# Substitutions in a minibinder against an addiction-system toxin

The target is the toxin of an addiction system from Gammaproteobacteria.

Target sequence: MSNLSALVGAVLFAWLPEDEHPHQPGPKYRPVLVIDADPEGKRVCLAYGTSQRVDQNGKGEITFRKDEINGLTKDTKFCLGKTKWVPVAPEYLSKTKTAGGLTVLGMTPRNRTDDLVDRLEEVADL

Starting binder sequence: NMILRTLRAILSALIITELYLKIEIFKVKVAGSGGEARRKIRSLESQIKTTEEKIEIVEKLIKENQ

A model of the two together, with the target as the first chain:
């Protein structure tokens, strides 16, 4: 349907909102995984990414090694239960917050798609 | 090599489509059950099957052009 739906499964950088201020850009430009898109609302659903404790995967967590996704410089764990919907807008998705494009690190590899869906199912009723 | 780059771009687009469709099935299952949901899932499964068939064809073409 739309170019936004093509971002599902992308790993990119974003100023992911904190829980305390969910309707404004967050203080850190960090790795996130796109798990959903709303083209009509011009929003994407972003899952929190961390390079901490990447060998400790709990419920709804998925780790990509840096050699699985070209743009990753570190093994990165995505917490699929820690998500925020954000507008597709520079203040959320651009390094400068004012202009410029997305910083896309890569896409979920094909051999990991079933694992990603399984991990999403683990958090669907939370 | 223009041919290989084109084939790899097509393959990447098909893999993105495959993941998108699998996540759409997940979303339909979460949203509800019943006849409408089952029909939507069957439609998405048909689209996944077609996408996977195209992936196989493109992967074969890539191997043949290496």

None of these binders has been made or assayed; all structures and binding outcomes are computed predictions.

## Variant 1: glutamine at 18

Glutamine in place of the binder's Glu18 is far inferior by the score to the starting design. Glu18, on helix 1, forms a salt bridge with the target's Arg110, whereas the variant has no reliable binding pose. Glutamine is similar in size but neutral, which suggests that the negative charge matters here.

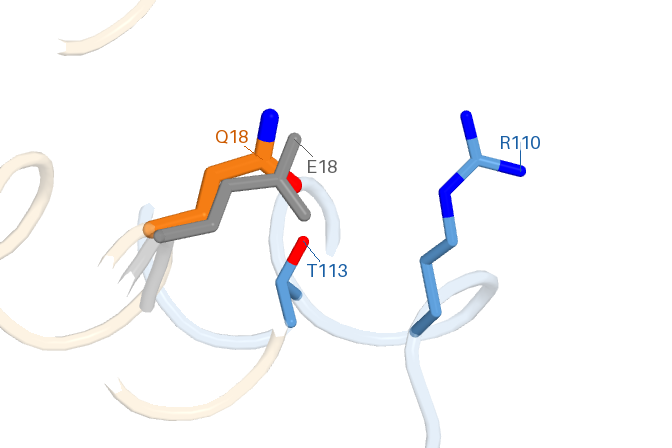
Glutamine in place of Glu18, with the old side chain in gray, the new in orange, and target Arg110 and Thr113 in blue. Dashes in these pictures mark polar contacts in a single prediction; only those that persist from model to model count as bonds in the text.

## Variant 2: leucine at 15, tyrosine at 19, isoleucine at 30

With leucine in place of Ile15, tyrosine in place of Leu19 and isoleucine in place of Val30, the binder scores far below the start. Beforehand, these helix 1 residues all reach the target: Ile15 rests against Arg110, Leu19 against Thr113 and Leu116, and Val30 grazes Ala124. Afterward, the binder's placement is uncertain. Tyrosine may be too bulky at 19, but its effect is not isolated.

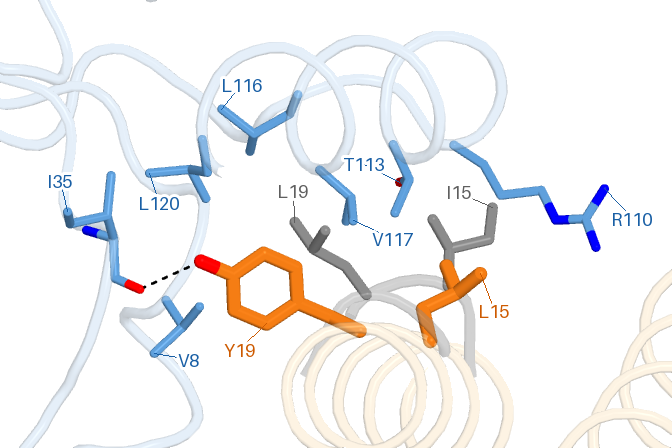
Tyrosine in place of Leu19 and leucine in place of Ile15, with target residues including Arg110, Thr113 and Leu116.

## Variant 3: tryptophan at 16

Tryptophan in place of Ile16 leaves the score about level, and the start remains the running best. Ile16, on helix 1, contacts target Ala6 and Met107. Tryptophan instead lies against Ser5 and Ala6 and hydrogen-bonds to the backbone of Ala6 and Val8. Binder Glu24 also escapes the like charge of target Asp36. These gains may be offset, since binder Leu19 loses target Leu116 and binder Tyr20 loses target Ser5.

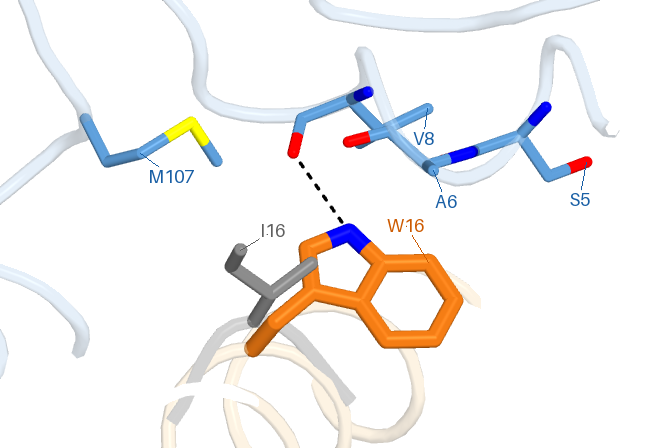
Tryptophan in place of Ile16, with target Ser5, Ala6, Val8 and Met107.

## Variant 4: phenylalanine at 15

Phenylalanine in place of Ile15 is superior by the score, and this variant becomes the running best. Both side chains pack against target Arg110, so the partner is unchanged. A plausible explanation is that an aromatic face suits arginine's flat, positively charged end better than a branched aliphatic group does.

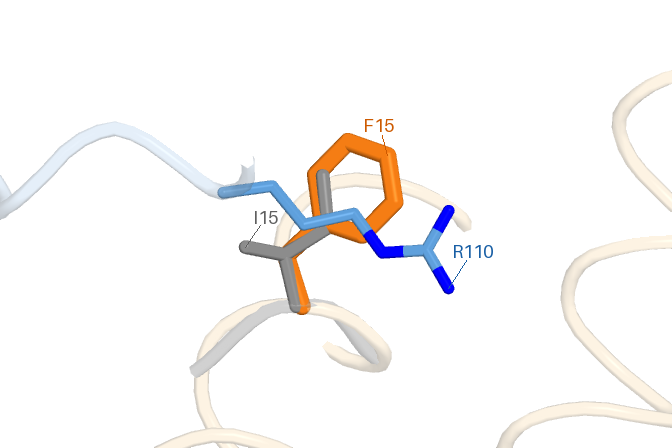
Phenylalanine in place of Ile15, beside target Arg110.

## Variant 5: asparagine at 19, leucine at 26, threonine at 30

Combining asparagine in place of Leu19, leucine in place of Phe26 and threonine in place of Val30 gives a far inferior score. In the running best, Leu19 meets target Thr108 and Thr113, Phe26 covers Leu120, Glu121 and Ala124 on a target helix, and Val30 brushes Ala124. No dependable pose emerges for the variant. Losing nonpolar surface along helix 1 is a likely cause, though the three effects cannot be separated here.

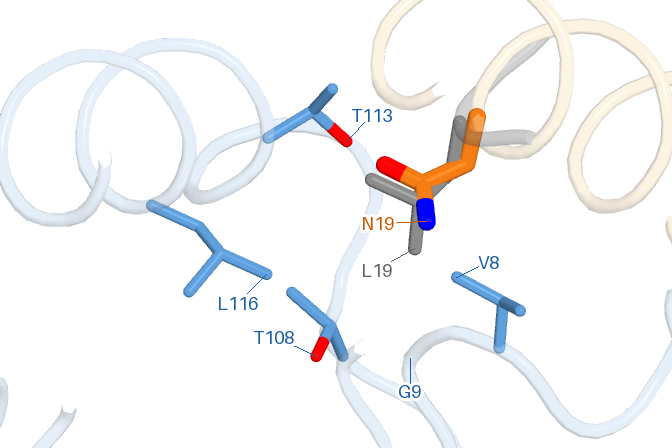
Asparagine in place of Leu19, overlaid on the earlier pose, with target residues including Thr108 and Thr113.

## Variant 6: phenylalanine at 20, glycine at 22, arginine at 27

This variant has phenylalanine in place of Tyr20, glycine in place of Lys22 and arginine in place of Lys27, all on helix 1. By the score, it is far inferior to the running best. Tyr20 normally contacts target Met1 and Ser5, Lys22 touches target Thr113 and pairs with Asp114, and Lys27 pairs with target Asp36. The new complex is too uncertain to assign contacts. Glycine removes a salt bridge and tends to loosen helices, making it a reasonable but unproven suspect.

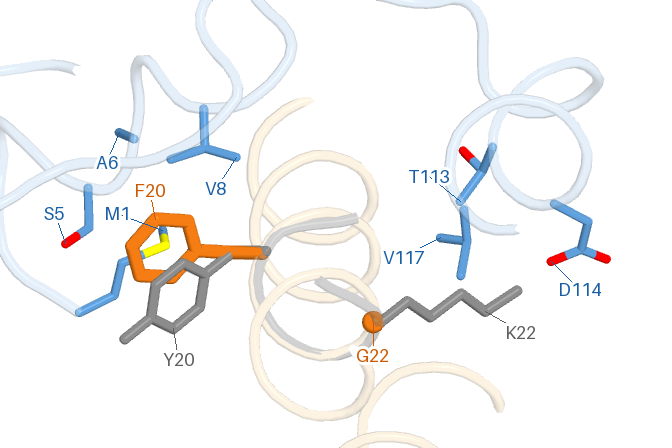
Phenylalanine in place of Tyr20 and glycine in place of Lys22, overlaid on the earlier pose near target Met1, Ser5, Thr113 and Asp114.

## Variant 7: asparagine at 27

Asparagine in place of Lys27 earns a superior score and is carried forward with Phe15. The salt bridge to target Asp36 gives way to hydrogen bonds with Asp36 and the backbone of Ile35, while packing against Asp36 persists. The short amide seems to fit this target strand better than a long, flexible lysine. Other contacts shift too: binder Leu19 gains target Gly9 and Met107, binder Tyr20 gains target Val8, and binder Ile23 loses target Leu120.

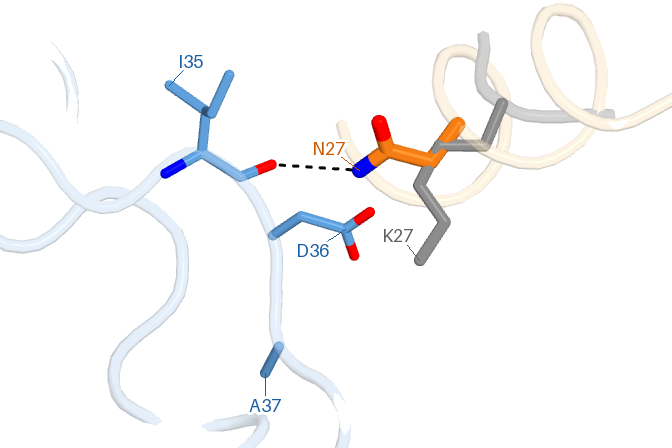
Asparagine in place of Lys27, with target Ile35, Asp36 and Ala37.

## Variant 8: alanine at 20

Alanine in place of Tyr20 is far inferior by the score to the new running best. The tyrosine spans target Met1, Ser5 and Val8, whereas alanine hardly reaches Ser5. Binder Leu19 also loses target Met107. A methyl group appears too small to cover this patch near the target's N-terminus.

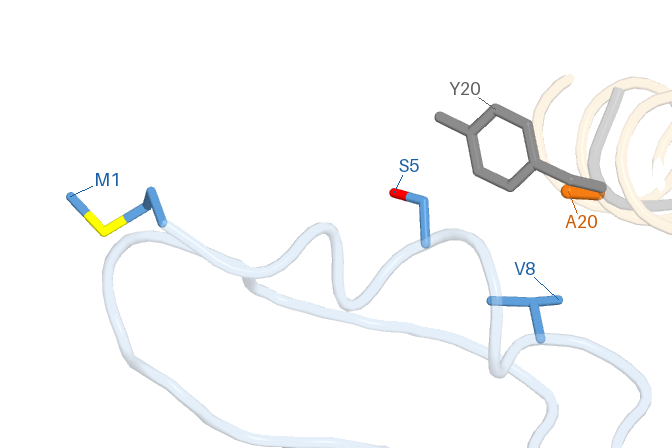
Alanine in place of Tyr20, with target Met1, Ser5 and Val8.

## Variant 9: glutamate at 15, asparagine at 19, tyrosine at 27

With glutamate in place of Phe15, asparagine in place of Leu19 and tyrosine in place of Asn27, the score is far inferior. The substitutions remove the ring against target Arg110, the nonpolar side chain among target Gly9, Met107, Thr108 and Thr113, and the amide bonded to target Ile35 and Asp36. The binder cannot be placed with confidence. Glutamate could in principle pair with arginine, but it does not rescue this combination.

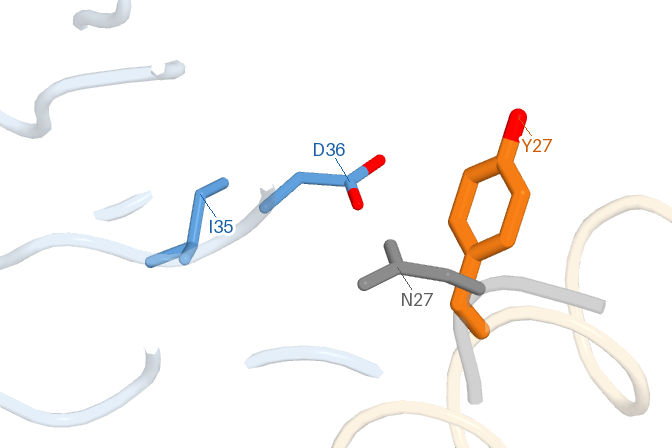
Tyrosine in place of Asn27, overlaid on the earlier pose, with target Ile35 and Asp36.

## Variant 10: isoleucine at 6, lysine at 27, glutamine at 59

Together, isoleucine in place of Thr6, lysine in place of Asn27 and glutamine in place of Glu59 roughly tie with the running best, and none is kept. Position 6 has no consistent target contact, and position 59, on helix 2, only grazes target Arg110 with either residue. Lys27 restores the salt bridge to target Asp36 and reverses the packing shifts of variant 7. The contacts do not explain why undoing that gain has no clear cost here.

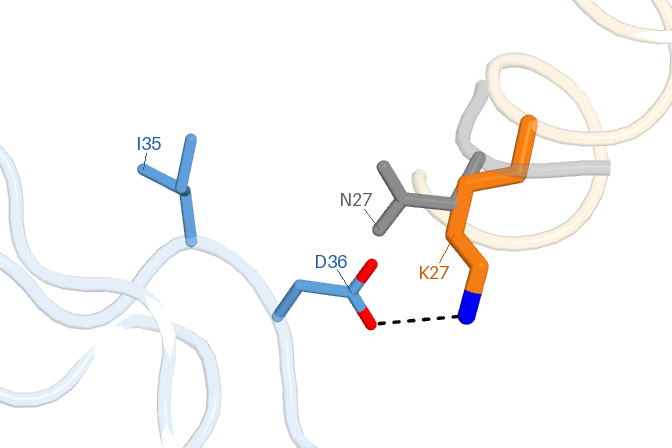
Lysine in place of Asn27, with target Ile35 and Asp36.

## Variant 11: phenylalanine at 20

Phenylalanine in place of Tyr20 is comparable by the score, so the running best stands. Both rings contact target Met1, Ser5 and Val8, suggesting that the hydroxyl is dispensable. This points toward the other two substitutions as the trouble in variant 6, although the background differs.

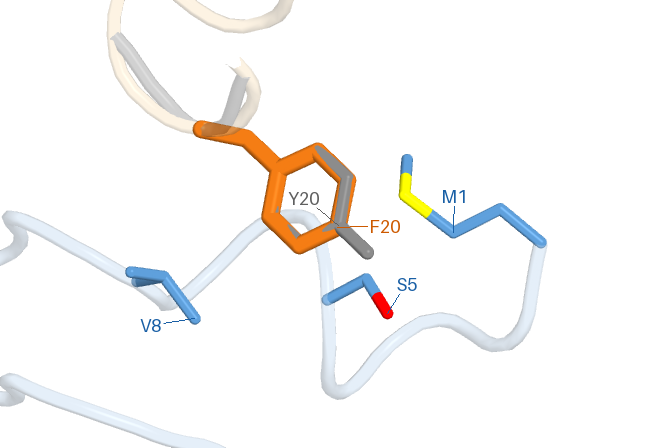
Phenylalanine in place of Tyr20, with target Met1, Ser5 and Val8.

## Variant 12: glutamine at 59

On its own, glutamine in place of Glu59 is far inferior by the score. Either residue only skims target Arg110, but elsewhere binder Lys29 loses its salt bridge to target Glu121. Weaker electrostatic attraction to Arg110 might contribute. However, variant 10 tolerates the same substitution, so the effect appears to depend on context, and the local contacts do not account for its size.

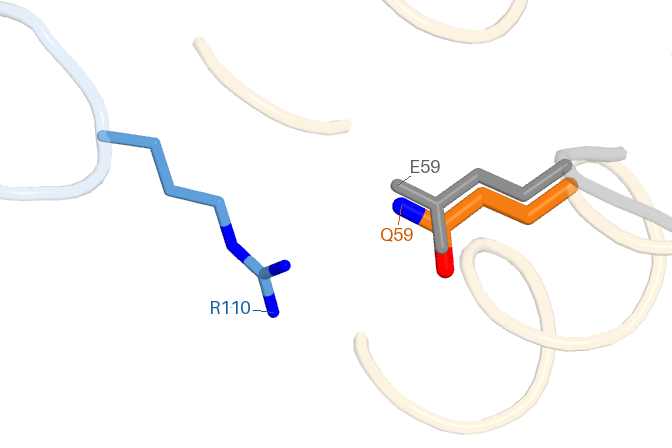
Glutamine in place of Glu59, near target Arg110.

## Variant 13: leucine at 20

Leucine in place of Tyr20 yields a far inferior score. Where the running best holds a ring against target Met1, Ser5 and Val8, this variant has no trustworthy pose. Taken with the alanine and phenylalanine results, this suggests that the patch needs a broad aromatic surface and that hydrophobicity alone is insufficient.

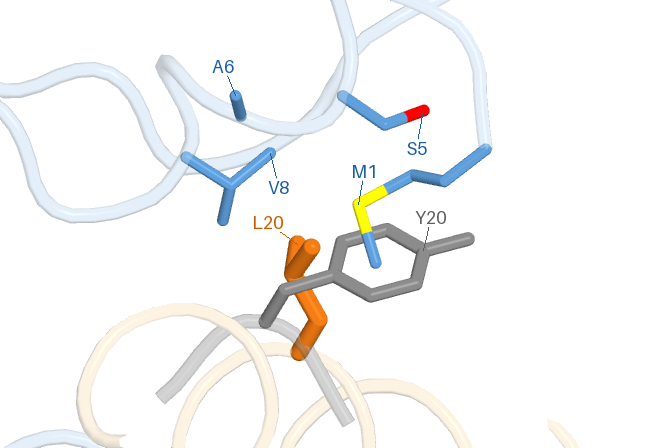
Leucine in place of Tyr20, with target Met1, Ser5, Ala6 and Val8.

## Variant 14: threonine at 16, arginine at 20, methionine at 26

A binder with threonine in place of Ile16, arginine in place of Tyr20 and methionine in place of Phe26 is inferior by the score. Position 16 trades target Met107 for Ala6, Arg20 retains only a glancing contact with target Ser5, and Met26 keeps target Leu120 and Glu121 but misses Ala124. Binder Leu19 moves from target Gly9, Met107 and Thr108 to Val8 and Leu116, and binder Ile23 regains target Leu120. Losing both rings may explain the decline, but not why it is milder than with alanine or leucine alone at 20.

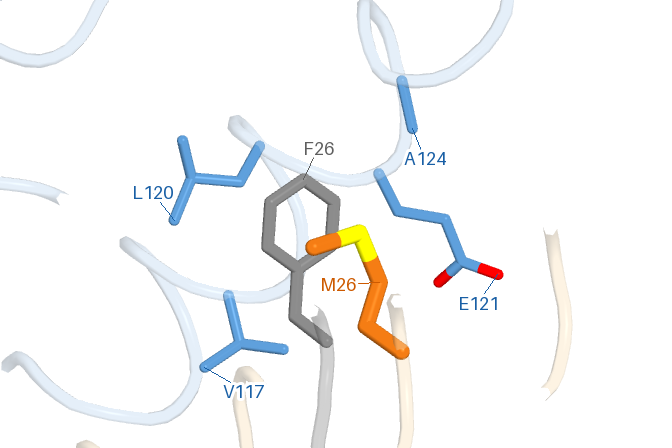
Methionine in place of Phe26, with target Val117, Leu120, Glu121 and Ala124.

## Variant 15: leucine at 26

With only leucine in place of Phe26, the score is far inferior to that of the running best. Leucine still meets target Leu120 and Glu121 but loses Ala124, and binder Leu19 and Ile23 change partners just as in variant 14. The shared pattern suggests that the phenylalanine ring both spans this stretch of target helix and helps set how helix 1 sits.

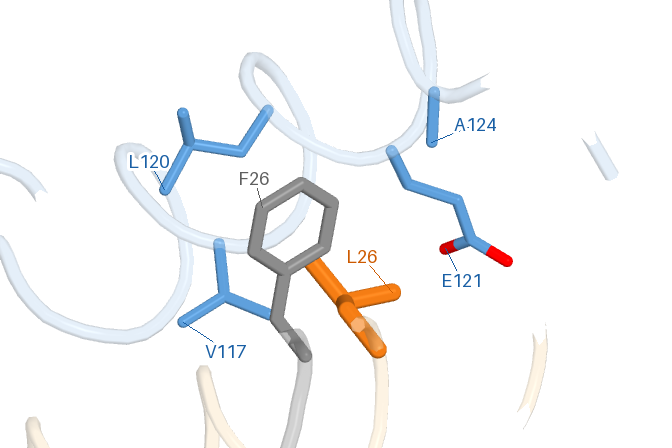
Leucine in place of Phe26, with target Val117, Leu120, Glu121 and Ala124.

## Variant 16: glutamate at 10, phenylalanine at 20, glutamine at 52

Glutamate in place of Ile10, phenylalanine in place of Tyr20 and glutamine in place of Glu52 are jointly superior by the score, and all are kept. Position 10, on helix 1, makes no lasting target contact before or after. Position 52, on helix 2, still just brushes target Arg110, and Phe20 preserves the contacts with target Met1, Ser5 and Val8. Since Phe20 alone makes little difference, the gain probably involves one or both of the other substitutions, for reasons the contacts do not reveal.

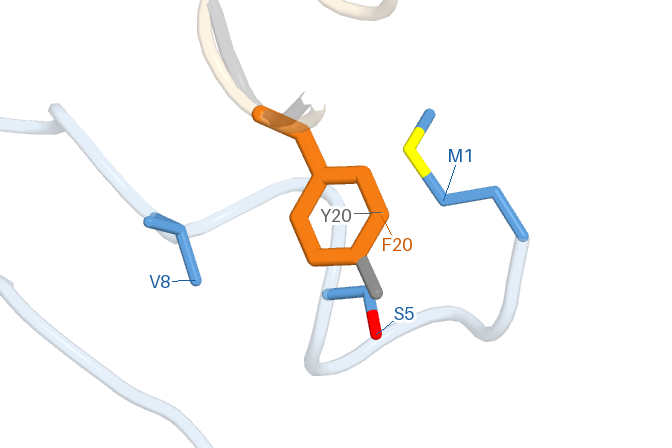
Phenylalanine in place of Tyr20, beside target Met1, Ser5 and Val8.

## The final design

Variant 16 is the overall best, far superior to the start by the score and with a confidently predicted interface. It differs from the start by carrying Glu10, Phe15, Phe20, Asn27 and Gln52.

Final binder sequence: NMILRTLRAELSALFITELFLKIEIFNVKVAGSGGEARRKIRSLESQIKTTQEKIEIVEKLIKENQ

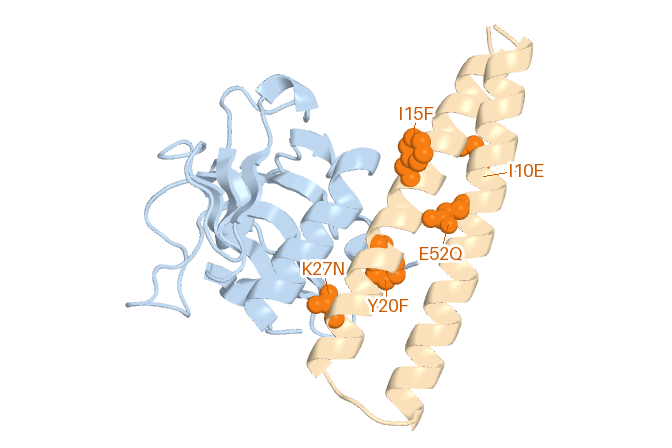
The whole final complex, with the target in pale blue, the binder in pale orange and side chains that differ from the start as orange spheres.

## What this target wants from a binder

The predictions favor an interface carried by helix 1, with three aromatic side chains. These are phenylalanine at 15 against target Arg110, phenylalanine or tyrosine at 20 against target Met1, Ser5 and Val8, and phenylalanine at 26 across target Leu120, Glu121, Ala124 and Leu126. Between them, binder Ile16, Leu19 and Ile23 supply nonpolar packing. Position 16 also accepts tryptophan. Every variant that replaces Leu19 fares poorly, though each carries other substitutions too.

Among polar residues, the predictions favor glutamate at 18 to pair with target Arg110, and asparagine at 27 to hydrogen-bond with target Ile35 and Asp36. Binder Lys22 and Lys29 add modelled salt bridges to target Asp114 and Glu121, respectively, though neither is varied alone. On helix 2, Ile55 leans on target Arg110, and glutamate is the safer choice at 59.

For predicted binding, the clearest things to avoid are neutralizing Glu18 and exchanging the rings at 20 or 26 for smaller aliphatic side chains. Glycine at 22 and asparagine or tyrosine at 19 are also suspect, on the weaker evidence of combined substitutions.